Researcher: A glutamate on a short helix, ringed by more acidic side chains, marks this site on a copper resistance protein from Mesorhizobium tamadayense. The binder is a nanobody, numbered sequentially along its chain rather than by an antibody scheme.

Target: MRVDLSTEQVKAGDVTFNVTNTSRTLAHEFVVVRSDKPIGALHYNEHEKEVEESALEVVNEIEDIEPGKSGTLTVKLEPGSYILLCNKAGHFKLGMVNHIAVTN

Starting nanobody: QVQLQESGGGLVQAGGSLRLSCAASGITLSDYFNAWYRQTPGKQRERIAIIGKAGRKKYVDSVKGRFTISRDDAKNTMYLQMNSLIPEDTAVYYCNLVLVRYGEKDEFWGRGTQVTVSS

Predicted structure:
Amino acid sequence: MRVDLSTEQVKAGDVTFNVTNTSRTLAHEFVVVRSDKPIGALHYNEHEKEVEESALEVVNEIEDIEPGKSGTLTVKLEPGSYILLCNKAGHFKLGMVNHIAVTN
Amino acid sequence: QVQLQESGGGLVQAGGSLRLSCAASGITLSDYFNAWYRQTPGKQRERIAIIGKAGRKKYVDSVKGRFTISRDDAKNTMYLQMNSLIPEDTAVYYCNLVLVRYGEKDEFWGRGTQVTVSS
């Protein structure tokens, strides 16, 4: 289980994420977080099996992408380090997380 | 000046319902994660429900299906509808606002309202 990116960096400004859920059975979400922390340093709620979004600088998200469907998210991003993740129960720990750099 | 005013607590029989309100002034609720916590004597506060800035709701297992968090942006007020109450729901209930921006946590708490569920 993973988040695959077409690029590792984008220019700052209005960025459009076109996100496809390639699972046949599982719904996913797509959460954009501004953070330069290692993935293992994010606050994880062991009971809910999710990262604690209220402890993160969440920029925006697509809450629910059904199996085989796509979603589109356009957000204004300042330069910096960003983490892209799925916060469905257990999915973050199974590897549904990646990084993207936003440059001038 | 930020103020959070809880209301709607009280005494209720098991099986009954209550609706808690948290009215905010000096702050816009939709800019923050909004949460309800509860605390029984001798225990740490427990977050039981949270609603995100875009309206995503999460609950602890002990209240799922019985409690509903909501937000009325026009009234700048958050609610907790509590149905099918049981004596274990007896606690002081607090509203909470939190936001992380530029690496810093901005957090506010209400003063709390007592909920007592009698058998």

How do they meet?

Modeller: That glutamate is the target's Glu53, which lies against the binder's Phe33 and pairs with its Arg56. The binder's framework Arg47 pairs with target Glu52, and CDR3 runs along target Ala55 to Glu57. All structures and binding effects here come from computation, not from measurement. Each round mutates the template, the best design so far.

Researcher: The first round puts arginine in place of the binder's Val100, in CDR3, where valine rests against target Ala55, Leu56 and Glu57. What happens?

Modeller: Predicted binding is reduced. Arginine hydrogen-bonds to the backbone of target Ala55 and still touches Ala55 and Leu56, but it loses Glu57 and forms no salt bridge. A compact nonpolar side chain probably suits this patch better, despite the acids nearby.

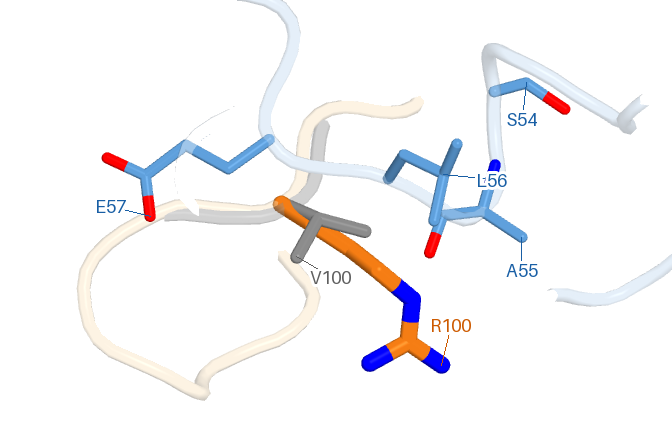
Arginine (orange) in place of binder Val100 (gray), with target Ser54, Ala55, Leu56 and Glu57 in blue. Here and below, any dashes link polar atoms that lie close in one sampled model; the text goes by what most predictions agree on, which may be fewer bonds.

Researcher: What about tyrosine in place of the binder's Phe33? This CDR1 ring lies on target Glu53 and Ser54.

Modeller: Predicted binding is essentially unchanged, so phenylalanine stays. Tyrosine covers the same residues, and elsewhere binder Tyr102 gains a hydrogen bond to target Glu78. The ring seems to do the work, with the hydroxyl adding little.

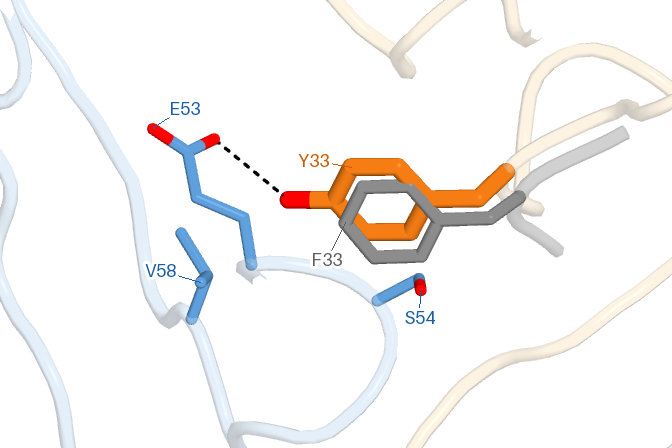
Tyrosine in place of binder Phe33, beside target Glu53, Ser54 and Val58.

Researcher: And tyrosine in place of the binder's Arg56, in CDR2? The arginine forms salt bridges with target Glu29 and Glu53 and leans on Glu63.

Modeller: That ranks far lower, and the prediction offers no reliable arrangement of the complex. With no new contacts to read, I can only infer that a bulky, uncharged ring fits poorly among these carboxylates.

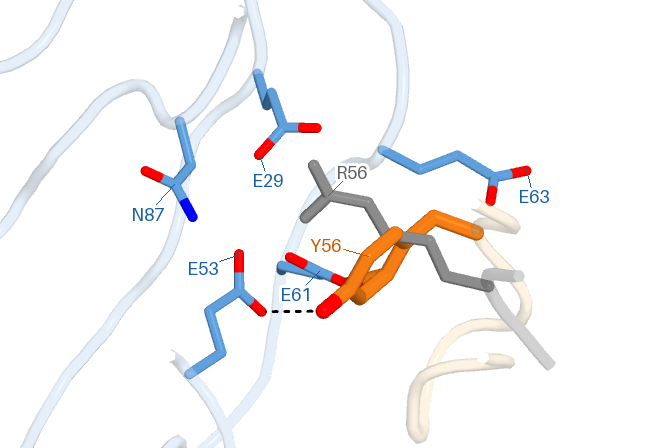
Tyrosine in place of binder Arg56, with target Glu29, Glu53, Glu61, Glu63 and Asn87.

Researcher: Next the binder takes histidine in place of Phe33, glutamate in place of Lys53, asparagine in place of Arg56 and tryptophan in place of Tyr59. Phe33 and Arg56 hold the contacts we've described, while Lys53 and Tyr59, both in CDR2, only graze target Val58 and Glu48, respectively.

Modeller: Together they are expected to hurt badly, and the binder's placement becomes uncertain. Removing positive charges and adding a negative one plausibly works against an acidic site, but no single mutation can be blamed.

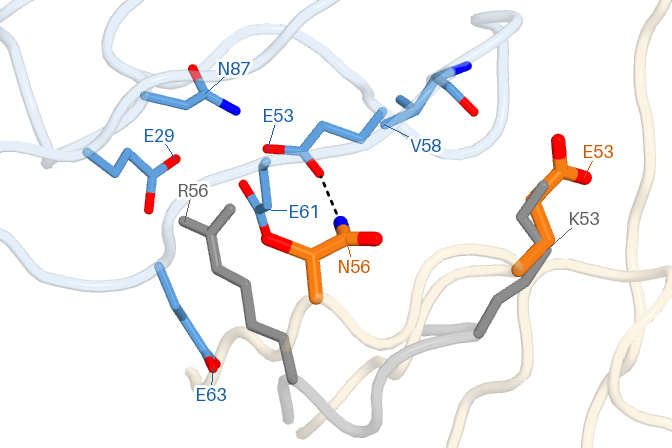
Asparagine in place of binder Arg56 and glutamate in place of Lys53, with target Glu29, Glu53, Val58, Glu61, Glu63 and Asn87.

Researcher: Another set puts isoleucine in place of the binder's Phe33, leucine in place of Arg56, tryptophan in place of Tyr59 and arginine in place of Tyr102. That CDR3 tyrosine has a backbone hydrogen bond with target Glu57, and the others start as before.

Modeller: The modelled interface deteriorates sharply, leaving no dependable binding geometry. Losing both the ring over the target's helix and a polar partner for its glutamates could explain this, though the effects can't be separated.

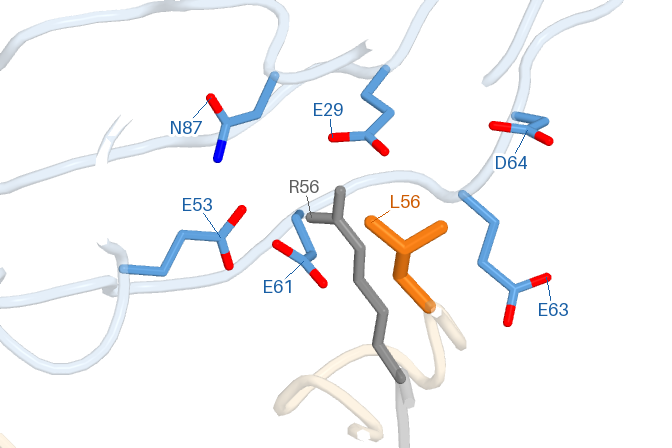
Leucine in place of binder Arg56, with target Glu29, Glu53, Glu61, Glu63, Asp64 and Asn87.

Researcher: How does glutamine in place of the binder's Arg56 fare alone, given the arginine's salt bridges to target Glu29 and Glu53?

Modeller: It ranks about level with the template, which keeps arginine. Glutamine gives up those bridges and hydrogen-bonds to target Glu61. So charge appears dispensable here, and a long, flexible hydrogen-bond donor may be enough, which would fit the poorer showing of tyrosine.

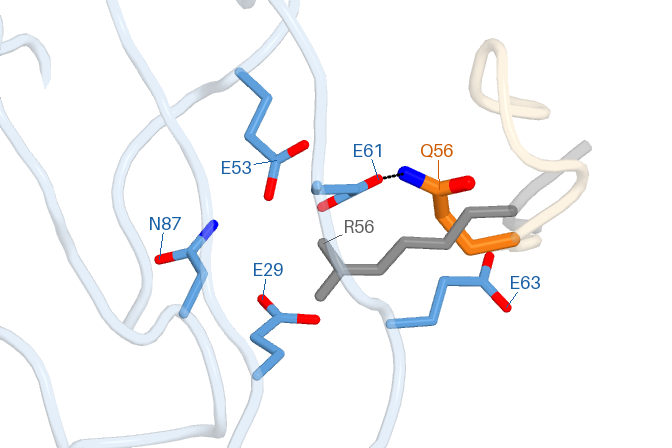
Glutamine in place of binder Arg56, near target Glu29, Glu53, Glu61, Glu63 and Asn87.

Researcher: Now arginine in place of the binder's Leu99, a CDR3 residue with no lasting contact with the target.

Modeller: Predicted binding is improved, and Arg99 enters the template. It makes no persistent contact either, though binder Ala54 now meets target Glu61 and binder Tyr102 hydrogen-bonds to target Glu78. The contacts don't really explain the gain. Long-range attraction to the acidic surface or a shift in the loop might contribute.

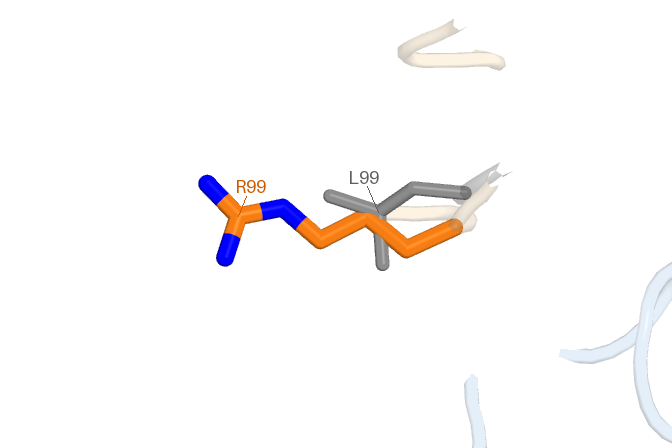
Arginine in place of binder Leu99, with no target residue near enough to be drawn.

Researcher: What of lysine in place of the binder's Gly52? That CDR2 glycine has no regular partner on the target.

Modeller: The design ranks higher, and Lys52 is carried forward. It forms salt bridges with target Glu50 and Glu53 and lies along Glu53. A long, positive side chain can apparently reach carboxylates that glycine left unattended.

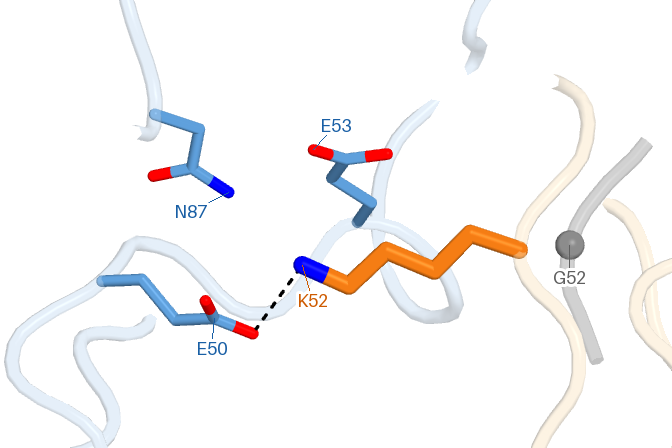
Lysine in place of binder Gly52, with target Glu50, Glu53 and Asn87.

Researcher: The binder next gets methionine in place of Phe33, alanine in place of Tyr59, asparagine in place of Arg101 and aspartate in place of Tyr102. In this template, Phe33 covers target Glu53, Ser54 and Val58, and Tyr102 engages target Glu57 and Glu78. Tyr59 just brushes target Glu48, as Arg101 does Glu57.

Modeller: Predicted binding is greatly reduced, with no trustworthy docking to inspect. The set strips away aromatic surface and makes CDR3 more negative beside target acids. Either could matter.

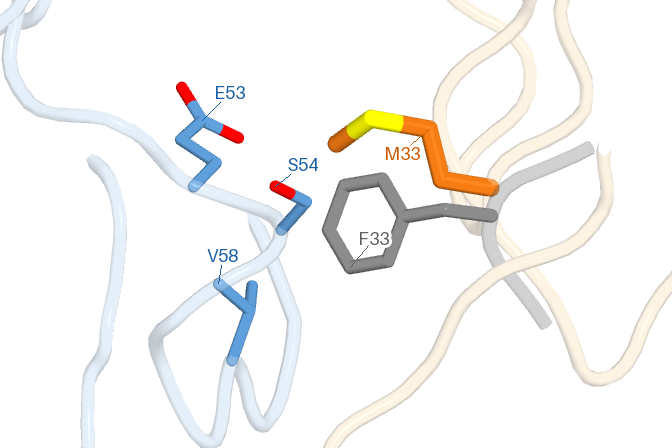
Methionine in place of binder Phe33, with target Glu53, Ser54 and Val58.

Researcher: Then comes aspartate in place of the binder's Phe33, with arginine in place of Lys53, isoleucine in place of Arg56 and leucine in place of Val98. Phe33 sits as before, Lys53 hydrogen-bonds to the backbone of target Val58, and Val98 skims target Ser54. Arg56 now pairs with target Glu29 and Asp64, has a backbone hydrogen bond with Glu63, and lies near the like-charged Lys88.

Modeller: This ranks far below the template, and the complex can't be placed with confidence. Aspartate facing target Glu53 could be repelled, and isoleucine has no polar group for the acids, but the round isolates neither.

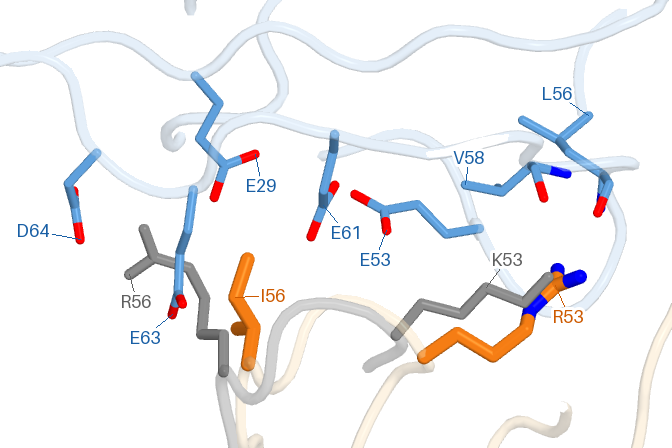
Isoleucine in place of binder Arg56 and arginine in place of Lys53, overlaid on the earlier design's pose, with target Glu29, Glu53, Leu56, Val58, Glu61, Glu63 and Asp64.

Researcher: What does serine in place of the binder's Phe33 do alone, where the ring spans target Glu53, Ser54 and Val58?

Modeller: It is expected to hurt a great deal. Serine scarcely reaches target Ser54, and although binder Val98 now settles against that residue, it evidently can't compensate. Since tyrosine is tolerated, the position probably needs a broad ring to cover the helix.

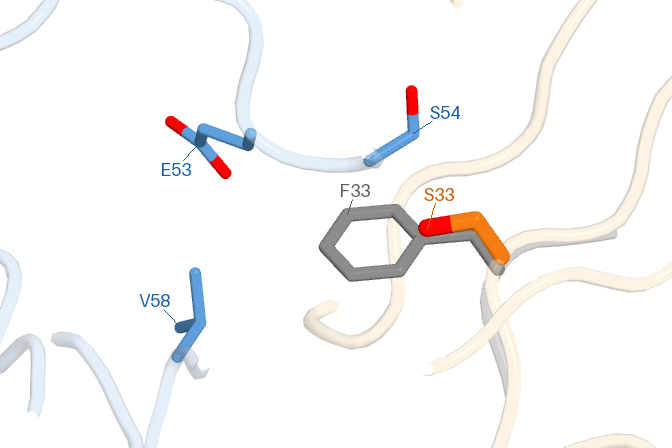
Serine in place of binder Phe33, with target Glu53, Ser54 and Val58.

Researcher: And tyrosine in place of the binder's Lys58, in CDR2, which has salt bridges to target Glu48 and Glu50?

Modeller: The modelled interface deteriorates markedly. Tyrosine touches both glutamates and hydrogen-bonds to Glu50, but the charge pairing is gone, and binder Arg56 also loses its bridge to target Asp64. Contact alone seems a poor substitute for positive charge here.

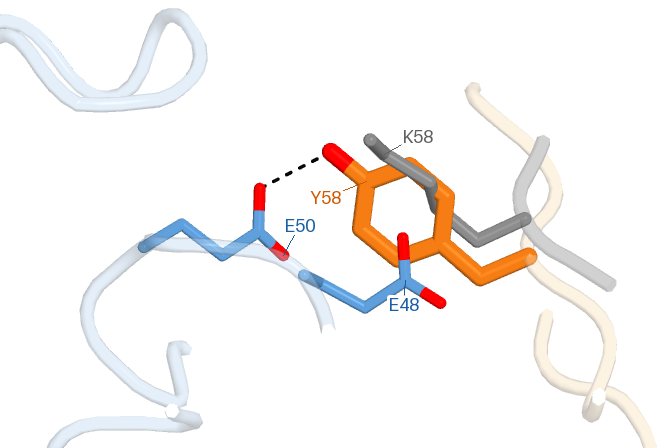
Tyrosine in place of binder Lys58, beside target Glu48 and Glu50.

Researcher: Now the binder has leucine in place of Ile50, proline in place of Lys53, threonine in place of Ala54 and isoleucine in place of Arg101. In CDR2, Ile50 grazes target Ser54, Lys53 bonds to the backbone of target Val58, and Ala54 rests on target Glu61 and Glu63. Arg101 only brushes target Glu57.

Modeller: The combination ranks higher and becomes the template. Thr54 keeps alanine's contacts and adds a hydrogen bond to target Glu63. Leu50 and Pro53 make no consistent contact, and Ile101 remains marginal. Binder Lys52 trades target Glu50 for Glu61 and Glu63, while binder Phe33 loses target Val58 and binder Arg56 loses target Glu29. A reshaped CDR2 may aim the lysine better, but the credit belongs to the whole set. It also removes positive residues, so overall charge can't be everything.

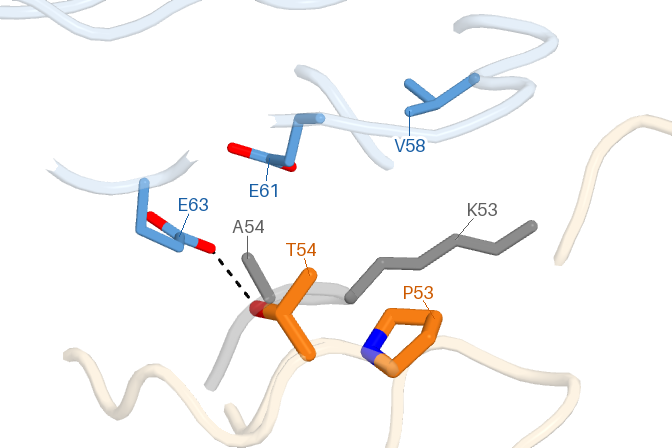
Threonine in place of binder Ala54 and proline in place of Lys53, with target Val58, Glu61 and Glu63.

Researcher: What follows from asparagine in place of the binder's Lys52, which now bridges target Glu53, Glu61 and Glu63?

Modeller: Predicted binding is sharply reduced. Asparagine hardly reaches Glu61 and Glu63, and binder Thr54 stops packing against them. Binder Arg56 swaps target Asp64 for Glu29. A short, neutral side chain probably can't hold this acidic cluster against the loop.

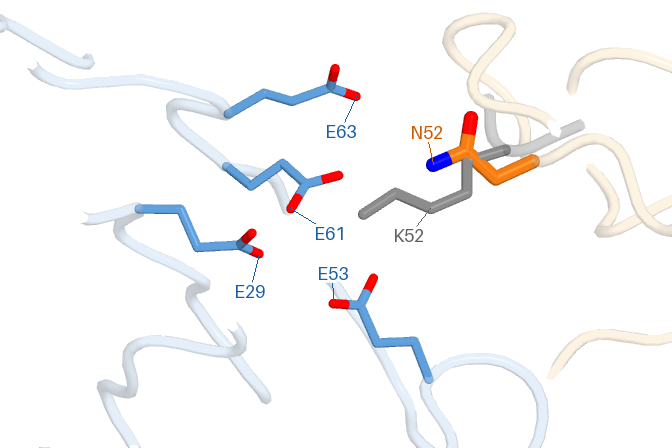
Asparagine in place of binder Lys52, with target Glu29, Glu53, Glu61 and Glu63.

Researcher: Consider proline in place of the binder's Thr54, which lies against target Glu61 and Glu63 and hydrogen-bonds to Glu63.

Modeller: That ranks lower. Proline keeps only the packing against Glu63, and the binder's Lys52 and Arg56 both lose their salt bridges to that glutamate, though Arg56 regains target Glu29. Proline can't donate a hydrogen bond and restricts the backbone, so it may disturb how the loop meets Glu63.

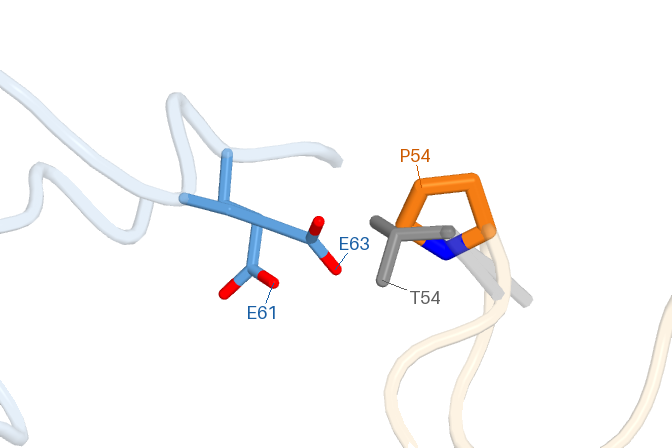
Proline in place of binder Thr54, beside target Glu61 and Glu63.

Researcher: And histidine in place of the binder's Lys52, with its bridges to target Glu53, Glu61 and Glu63?

Modeller: The mutation is expected to hurt severely. Histidine hydrogen-bonds to Glu53 and Glu61 but forms no salt bridge, and binder Arg56 shifts from target Asp64 to Glu53. Histidine is shorter and mostly uncharged at neutral pH, so, as with asparagine, the likely loss is lysine's charge and reach.

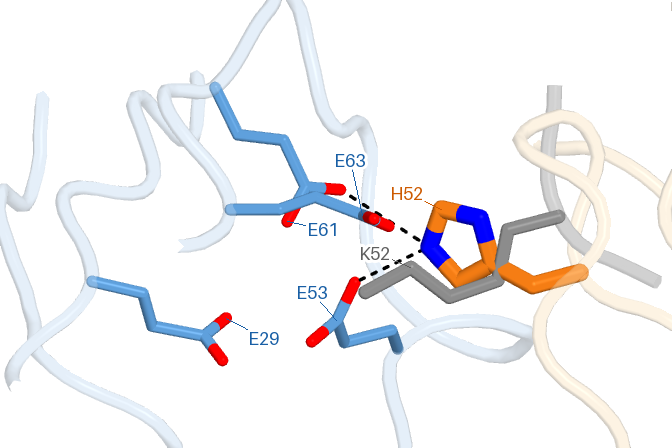
Histidine in place of binder Lys52, with target Glu29, Glu53, Glu61 and Glu63.

Researcher: Which design comes out best overall?

Modeller: The template carrying Leu50, Lys52, Pro53, Thr54, Arg99 and Ile101. It ranks far higher than the starting nanobody, and its interface is predicted with confidence.

Final nanobody: QVQLQESGGGLVQAGGSLRLSCAASGITLSDYFNAWYRQTPGKQRERIALIKPTGRKKYVDSVKGRFTISRDDAKNTMYLQMNSLIPEDTAVYYCNLVRVIYGEKDEFWGRGTQVTVSS

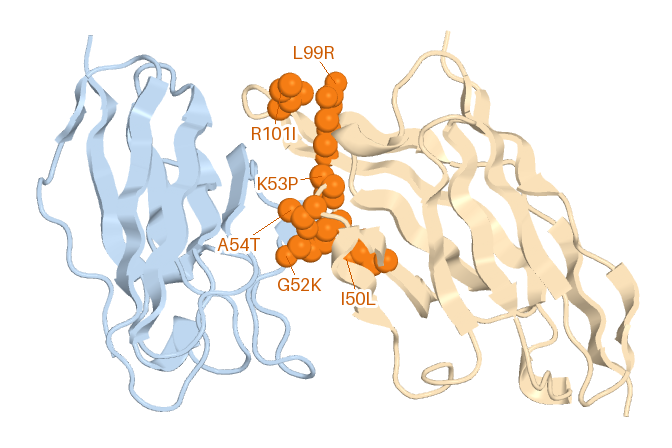
The whole final complex, with the target pale blue, the binder pale orange and the side chains that differ from the start as orange spheres.

Researcher: So what does this target want from a binder?

Modeller: The predictions favor well-placed positive charge beside an aromatic ring. On the binder, that means lysine at 52 for target Glu53, Glu61 and Glu63, lysine at 58 for target Glu50, and phenylalanine or tyrosine at 33 over target Glu53 and Ser54. Binder position 56 takes a long polar side chain, arginine or glutamine. Threonine is preferred to proline at 54, and valine to arginine at 100, against target Ala55 to Glu57. Binder Arg99 is favored without direct contact. Binder Arg47 pairs with target Glu52, and the backbone of binder Tyr102 and Gly103 bonds to target Glu57, though none of these is varied alone.

The predictions argue against a small residue at binder position 33, neutral replacements for Lys52 or Lys58, tyrosine at 56, and assuming that positive charge helps wherever it goes.